# Substitutions in a minibinder against bacterial acylphosphatase

The target was a bacterial acylphosphatase: MRTYQADVDGRVQGVCFRAWTREVARMLGVRGYVRNRADGRVRVVAQGDEQALERLARELRRGAPLARVSEVREEYIESEEVFKNFEVRY

The starting design was a 67-residue minibinder: SDYEEFAKFYEEAIKEQAKKQGFSDEDVRTFKKYLKPYFEKFLDKFRHASESEKEKVKEEFKKFLND

Predicted structure:
């Protein structure tokens, strides 16, 4: 499955960024997950139509209201995993 | 009351998160504006929880703040 993957850097942990990302993804009909990385970045993994993923990518650069996004490194990968919903992972 | 108990917890939890993250007073005001609909959602969960589950609702809110 063609899968969008991003690592988001900045002030992005502890500012409700994962919860906000889930709401955006669900509104866009995007499936996958968002989790905090130990290095302070947030990982987003997403599947959906191309336009929905492009909109998600734009929203990630904007960030949640209190987030301060400094960089988004993104790529498309092939994954055996197929997601049914969008969840926050811990 | 359930409202008073949850509101006190909510204010303390936000204060703790703000201290941990180094939020300015302006950041806290922005955070509270974003959180207002979540206060109502979590308060509703708290009011409908059994006494044994009220602490679980509080822990869910803290986990949410740390997202």
């Amino acid at each position: 499955m063609r899968t969008y993957q991003a690592d988001v850097d900045g002030r992005v942990q502890g500012v409700c960024f994962r919860a906000w990302t889930r709401e955006v993804a669900r509104m866009l009909g995007v499936r996958g997950y968002v989790r905090n990385r130990a290095d302070g970045r947030v990982r987003v993994v997403a599947q959906g139509d191309e336009q929905a993923l492009e909109r998600l990518a734009r929203e990630l650069r904007r960030g949640a209201p209190l987030a301060r996004v400094s960089e988004v490194r993104e790529e498309y990968i092939e994954s055996e995993e197929v997601f049914k919903n969008f969840e926050v992972r811990y | 009351s359930d409202y008073e108990e949850f509101a006190k917890f909510y204010e303390e939890a936000i204060k703790e998160q703000a201290k941990k993250q180094g939020f300015s007073d302006e950041d806290v005001r922005t955070f509270k504006k974003y959180l207002k609909p979540y206060f109502e959602k979590f308060l509703d969960k708290f009011r409908h929880a059994s006494e044994s589950e009220k602490e679980k609702v509080k822990e869910e809110f803290k986990k949410f703040l740390n997202d």

Every structure and binding effect described here was predicted by computation, not measured.

## 1. Y38H/D67K

Binder Tyr38, in helix 2, hydrogen-bonded to target Glu23. The binder's C-terminal Asp67 formed a salt bridge with target Arg18 and a backbone hydrogen bond with Gly14, and lay against Cys16, Arg18 and Ala19. The mutant was predicted to be a large regression from the starting design, which remained the running best.

It could not be placed reliably on the target. Lysine may have been repelled by target Arg18, but this mutant alone could not separate the two substitutions.

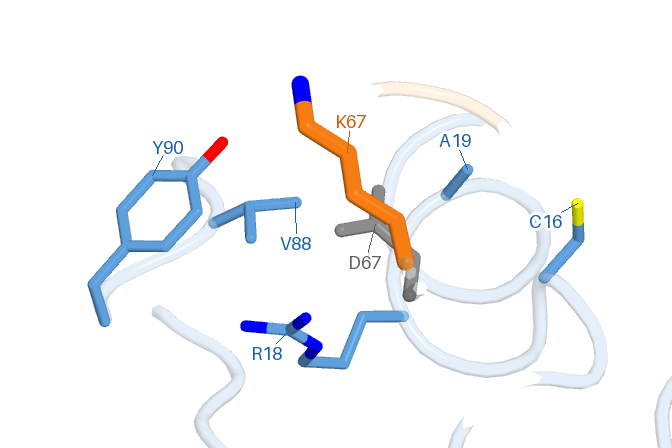
D67K with target Cys16, Arg18, Ala19 and Tyr90, showing the old side chain in gray, the new one in orange and target residues in blue. Only one of the repeated predictions is pictured each time, with dashes for its possible hydrogen bonds; the text goes by what most predictions agree on, which may be fewer bonds.

## 2. K63Q/N66A

In binder helix 3, Lys63 rested against target Tyr90, and the backbone of Asn66 hydrogen-bonded to target Arg18. Introducing K63Q/N66A gave tighter predicted binding, and both substitutions were carried forward.

Gln63 kept the Tyr90 contact, while Ala66 only grazed target Gly14 and Arg18. Removing a positive charge near Arg18 may have helped, although neither substitution was tested alone.

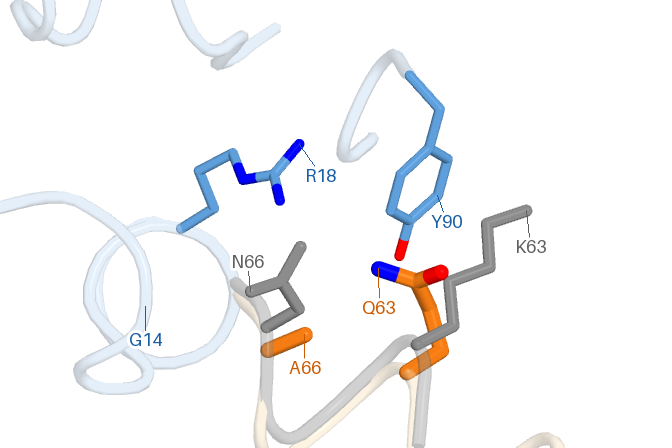
K63Q/N66A with target Gly14, Arg18 and Tyr90.

## 3. D27E

Binder Asp27, in helix 2, formed salt bridges with target Arg11 and Arg68 and touched Leu66. Once D27E was introduced, the modelled interaction persisted at about the same strength, so the running best kept Asp27.

Glu27 made the same contacts, and binder Phe23 gained one with target Arg11. The flexible arginines could probably reach a carboxylate on either length of side chain.

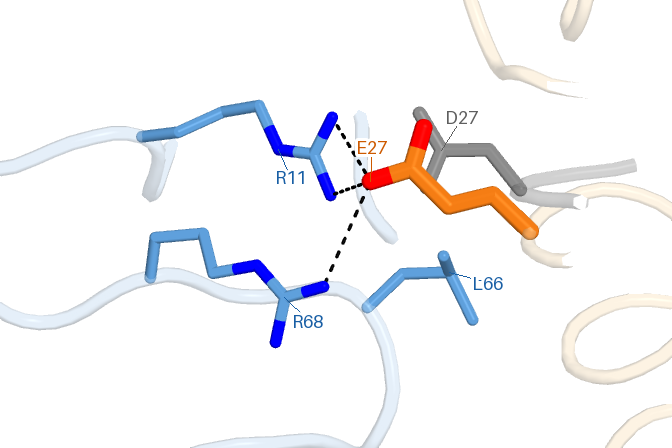
D27E with target Arg11, Leu66 and Arg68.

## 4. Y38H

Binder Tyr38, which touched and hydrogen-bonded to target Glu23, was now replaced on its own. Predicted affinity improved, and Y38H joined the running best.

His38 made only marginal contact with Glu23 in this model, so the contacts did not explain the gain. The result did point to D67K as the likelier problem in the first mutant.

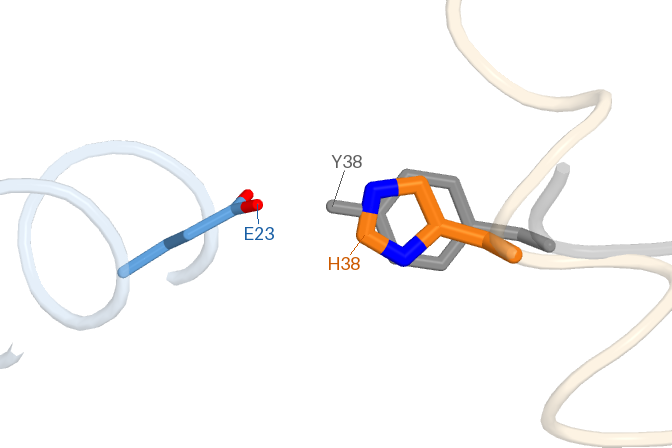
Y38H with target Glu23.

## 5. A66H

In the running best, binder Ala66, at the end of helix 3, hydrogen-bonded through its backbone to target Arg18. With A66H, the computed association deteriorated sharply, and Ala66 stayed.

No dependable bound arrangement emerged. A backbone bond requires no particular side chain, but the imidazole ring may have been too bulky for the binder's C-terminus to settle against the target.

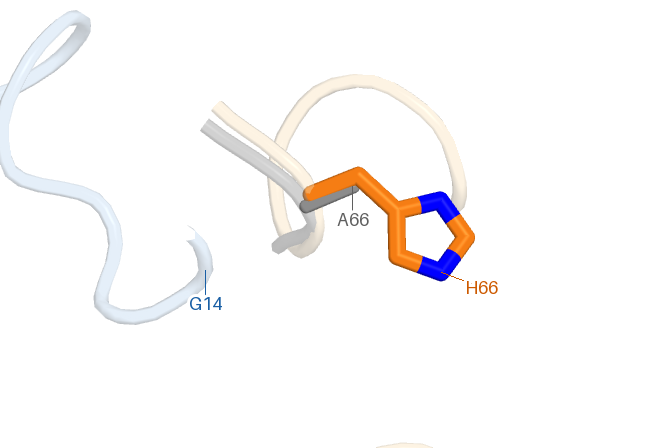
A66H with target Gly14.

## 6. Y10A

Binder Tyr10, in helix 1, had no consistent contact with the target. The predicted effect of Y10A was stronger binding, and the substitution was kept.

Ala10 had no consistent contact either, leaving the gain unexplained at the interface. An indirect effect on how the binder's helices packed was one possibility.

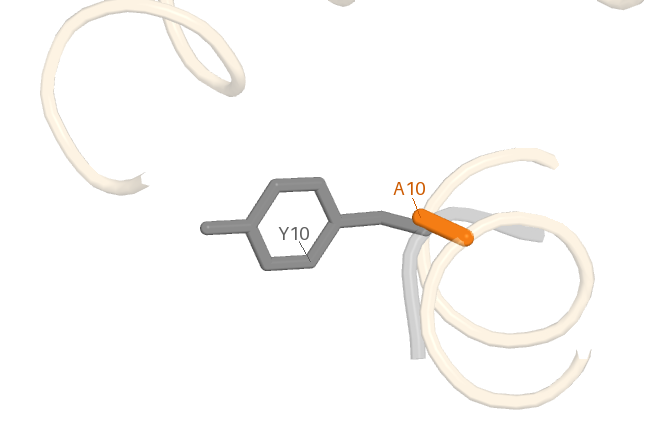
Y10A, with no target residue near enough to be drawn.

## 7. F31Y

Binder Phe31, in helix 2, sat against target Cys16 and Leu66. In the prediction, F31Y amounted to little change from the running best, and it was not adopted.

Tyr31 kept Leu66 but lost Cys16, while binder Gln21 and Phe23 gained contacts with target Val15 and Arg11, respectively. The added hydroxyl seemed to be tolerated without benefiting this largely nonpolar patch.

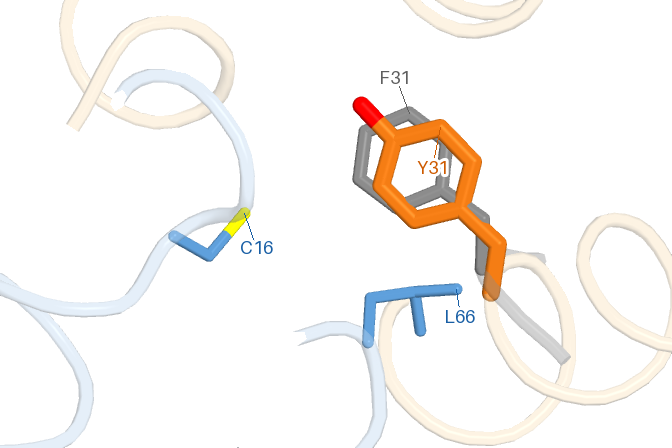
F31Y with target Cys16 and Leu66.

## 8. F64I

Binder Phe64, in helix 3, contacted target Cys16 and Ala19. Introducing F64I led to tighter modelled binding, and this mutant became the running best.

Ile64 retained only the Ala19 contact, but binder Tyr34 gained a hydrogen bond to target Glu23. A smaller aliphatic side chain may have let the binder sit better against the target helix carrying both residues.

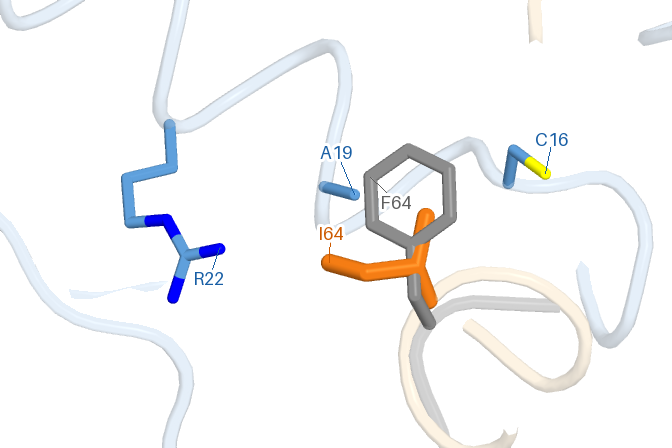
F64I with target Cys16, Ala19 and Arg22.

## 9. I64H

The binder's new Ile64 leaned on target Ala19. Once I64H was introduced, the predicted interaction weakened, so Ile64 was retained.

His64 still touched Ala19, but hydrogen bonds were lost between binder Tyr34 and target Glu23, and between the binder's Ala66 backbone and target Arg18. A polar ring probably suited alanine's methyl group less well and unsettled the surrounding interface.

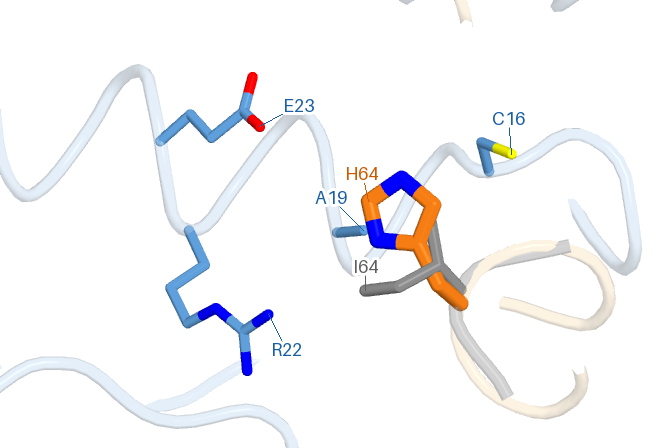
I64H with target Cys16, Ala19, Arg22 and Glu23.

## 10. I64L

Binder Ile64, still against target Ala19, was next exchanged for its isomer leucine. Predicted affinity was essentially unaltered, and the running best kept isoleucine.

Leu64 only brushed target Cys16 and Ala19. Set beside phenylalanine and histidine, it suggested that moderate size and aliphatic character mattered more here than the exact branching.

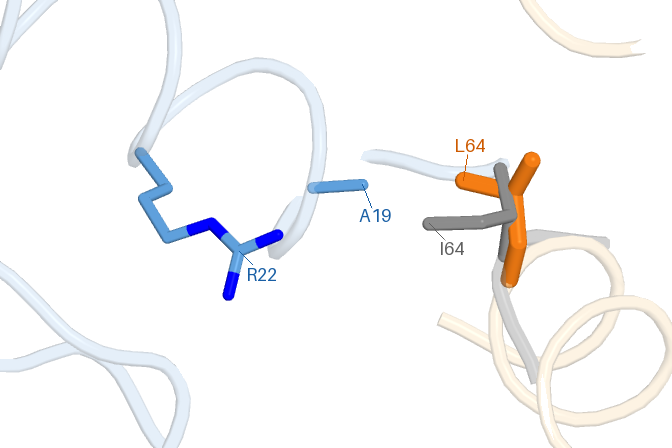
I64L with target Ala19 and Arg22.

## 11. L35D/D67V

Binder Leu35, in helix 2, scarcely reached target Cys16. Binder Asp67 held its original contacts and by now also hydrogen-bonded to target Arg18, Tyr90 and the Ala19 backbone. With L35D/D67V, the modelled association deteriorated greatly, and neither substitution was kept.

The mutant's position on the target was uncertain. Valine could not reproduce the carboxylate's polar bonds, and Asp35 may have put a charge in nonpolar surroundings. Either could have caused the decline.

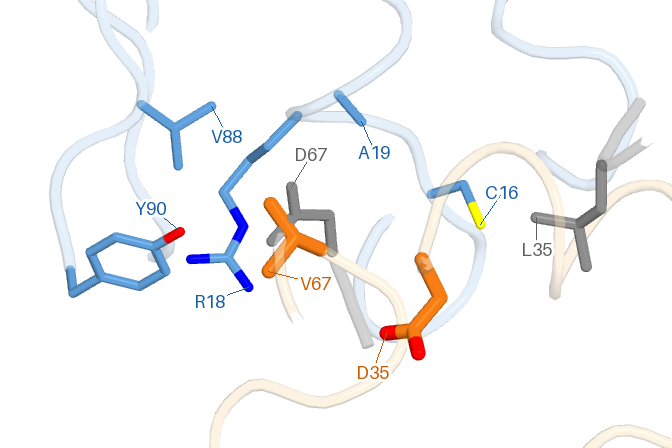
L35D/D67V with target Cys16, Arg18, Ala19 and Tyr90.

## 12. L65F

Binder Leu65, in helix 3, lightly touched target Gly14 and Cys16. The computed effect of L65F was much weaker binding, leaving the running best unchanged.

Phe65 skimmed target Gly14, Val15 and Cys16, and other contacts shifted. Binder Ile64 moved from target Ala19 to Cys16, and binder Tyr34 lost target Trp20. Binder Asp67 traded its backbone bond with target Gly14 for bonds to the Phe17 and Arg18 backbones. The larger ring probably pushed the end of helix 3 out of place.

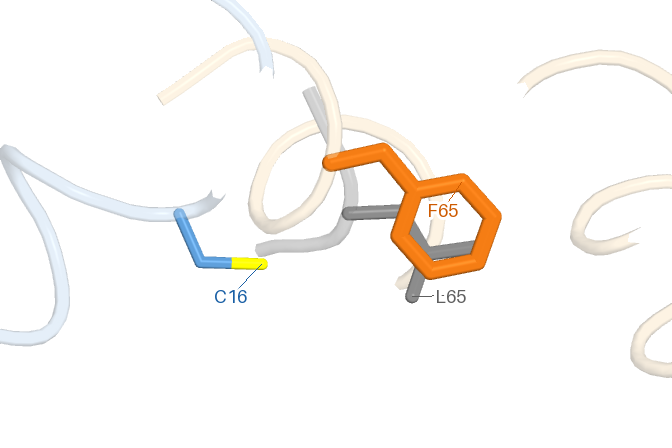
L65F with target Cys16.

## 13. Q63W

Binder Gln63 lay against target Tyr90. Q63W was predicted to be a large regression from the running best and was dropped.

Trp63 found no lasting target contact, and binder Asp67 lost its hydrogen bond to Tyr90 and its backbone bond to target Arg18. Aromatic rings can stack, but this indole apparently did not fit beside Tyr90 and disturbed the binder's C-terminus.

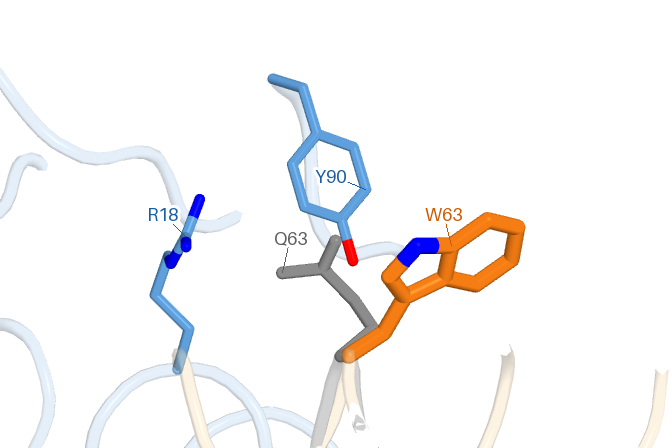
Q63W with target Arg18 and Tyr90.

## 14. D27W/D67L

Binder Asp27 paired with target Arg11 and Arg68 and touched Leu66. Binder Asp67 paired with target Arg18 amid contacts to Gly14, Cys16, Ala19 and Tyr90. Introducing D27W/D67L gave far looser predicted binding, so both aspartates stayed.

No trustworthy complex was obtained. Replacing acids that faced arginines with hydrophobic groups plausibly cost the binder its charge complementarity, though each substitution's share was unknown.

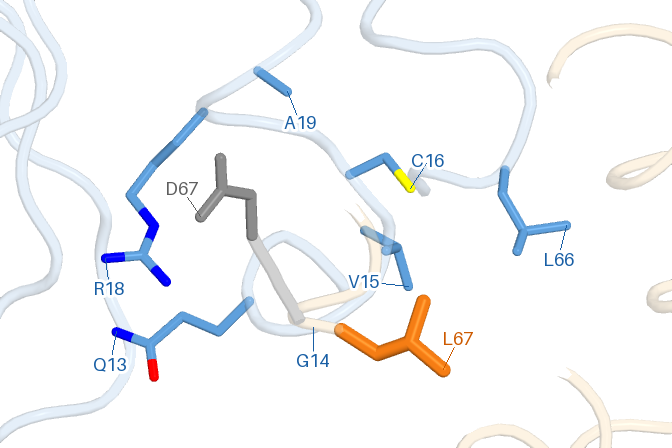
D67L, with the mutant laid onto the earlier design's pose, beside target Gly14, Cys16, Arg18 and Ala19.

## 15. Y34S

Binder Tyr34, in helix 2, nestled against target Cys16, Trp20 and Pro65 and hydrogen-bonded to Glu23. Once Y34S was introduced, the computed interaction weakened severely, and Tyr34 was retained.

Ser34 made no stable contact. Binder Thr30 lost target Pro65, and binder His38 lost the hydrogen bond it had by then formed with Glu23, although binder Ala66 gained a backbone bond to target Gly14. Serine kept a hydroxyl but presumably lacked the reach and packing surface of the ring.

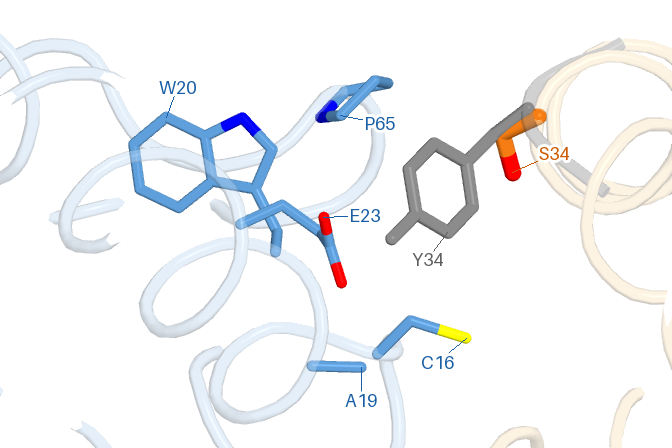
Y34S with target Cys16, Trp20, Glu23 and Pro65.

## 16. L65V

Binder Leu65, in glancing contact with target Gly14 and Cys16, was shortened to valine. Predicted affinity improved, and L65V was carried forward.

Val65 just brushed Cys16. Binder Tyr34 gained a hydrogen bond to the backbone of target Trp20, while binder Asp67 lost its Cys16 contact. Together with L65F, this suggested a confined space that favored a smaller side chain.

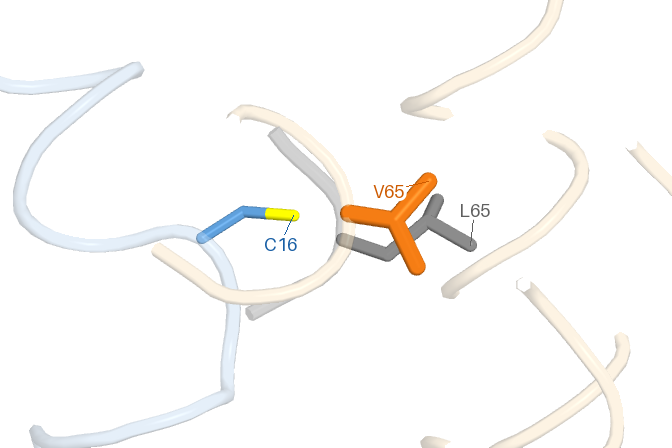
L65V with target Cys16.

## The final design and what the target wants

The overall best design carried Y10A/Y38H/K63Q/F64I/L65V/N66A. It had a confidently modelled interface and was predicted to bind far better than the starting design.

Its sequence was: SDYEEFAKFAEEAIKEQAKKQGFSDEDVRTFKKYLKPHFEKFLDKFRHASESEKEKVKEEFKQIVAD

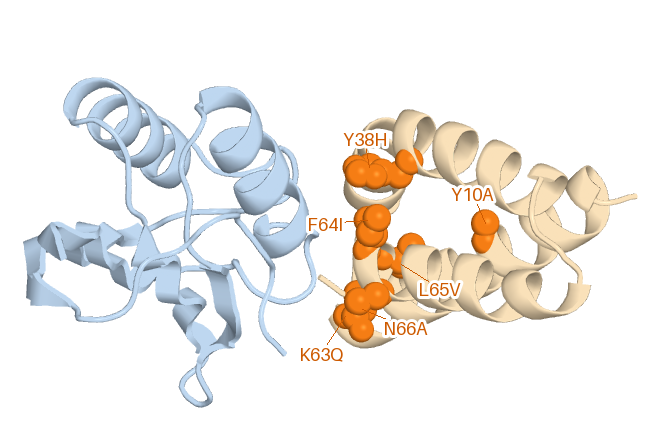
The whole final complex, with the target in pale blue, the binder in pale orange and side chains that differ from the start as orange spheres.

The predictions favored acidic binder residues facing the target's arginines. Aspartate or glutamate served at position 27, near target Arg11, and Asp67 engaged target Arg18 and Tyr90. Every mutant lacking Asp67 fared far worse, though each carried a second substitution.

In binder helix 2, they favored tyrosine at 34, against target Cys16, Trp20, Glu23 and Pro65. Phenylalanine or tyrosine served at 31, joining binder Phe23 and Thr30 around target Leu66. Histidine was preferred to tyrosine at 38, beside target Glu23. In helix 1, Gln17 and Gln21 met target Gly14 but were never varied, and alanine was preferred at 10 for no evident interface reason.

In binder helix 3, the predictions favored compact side chains: isoleucine or leucine at 64, valine at 65, and Gln63 together with Ala66. They argued against bulky rings at positions 63 to 66, against shrinking Tyr34 to serine, and against giving up the acids opposite the target's arginines.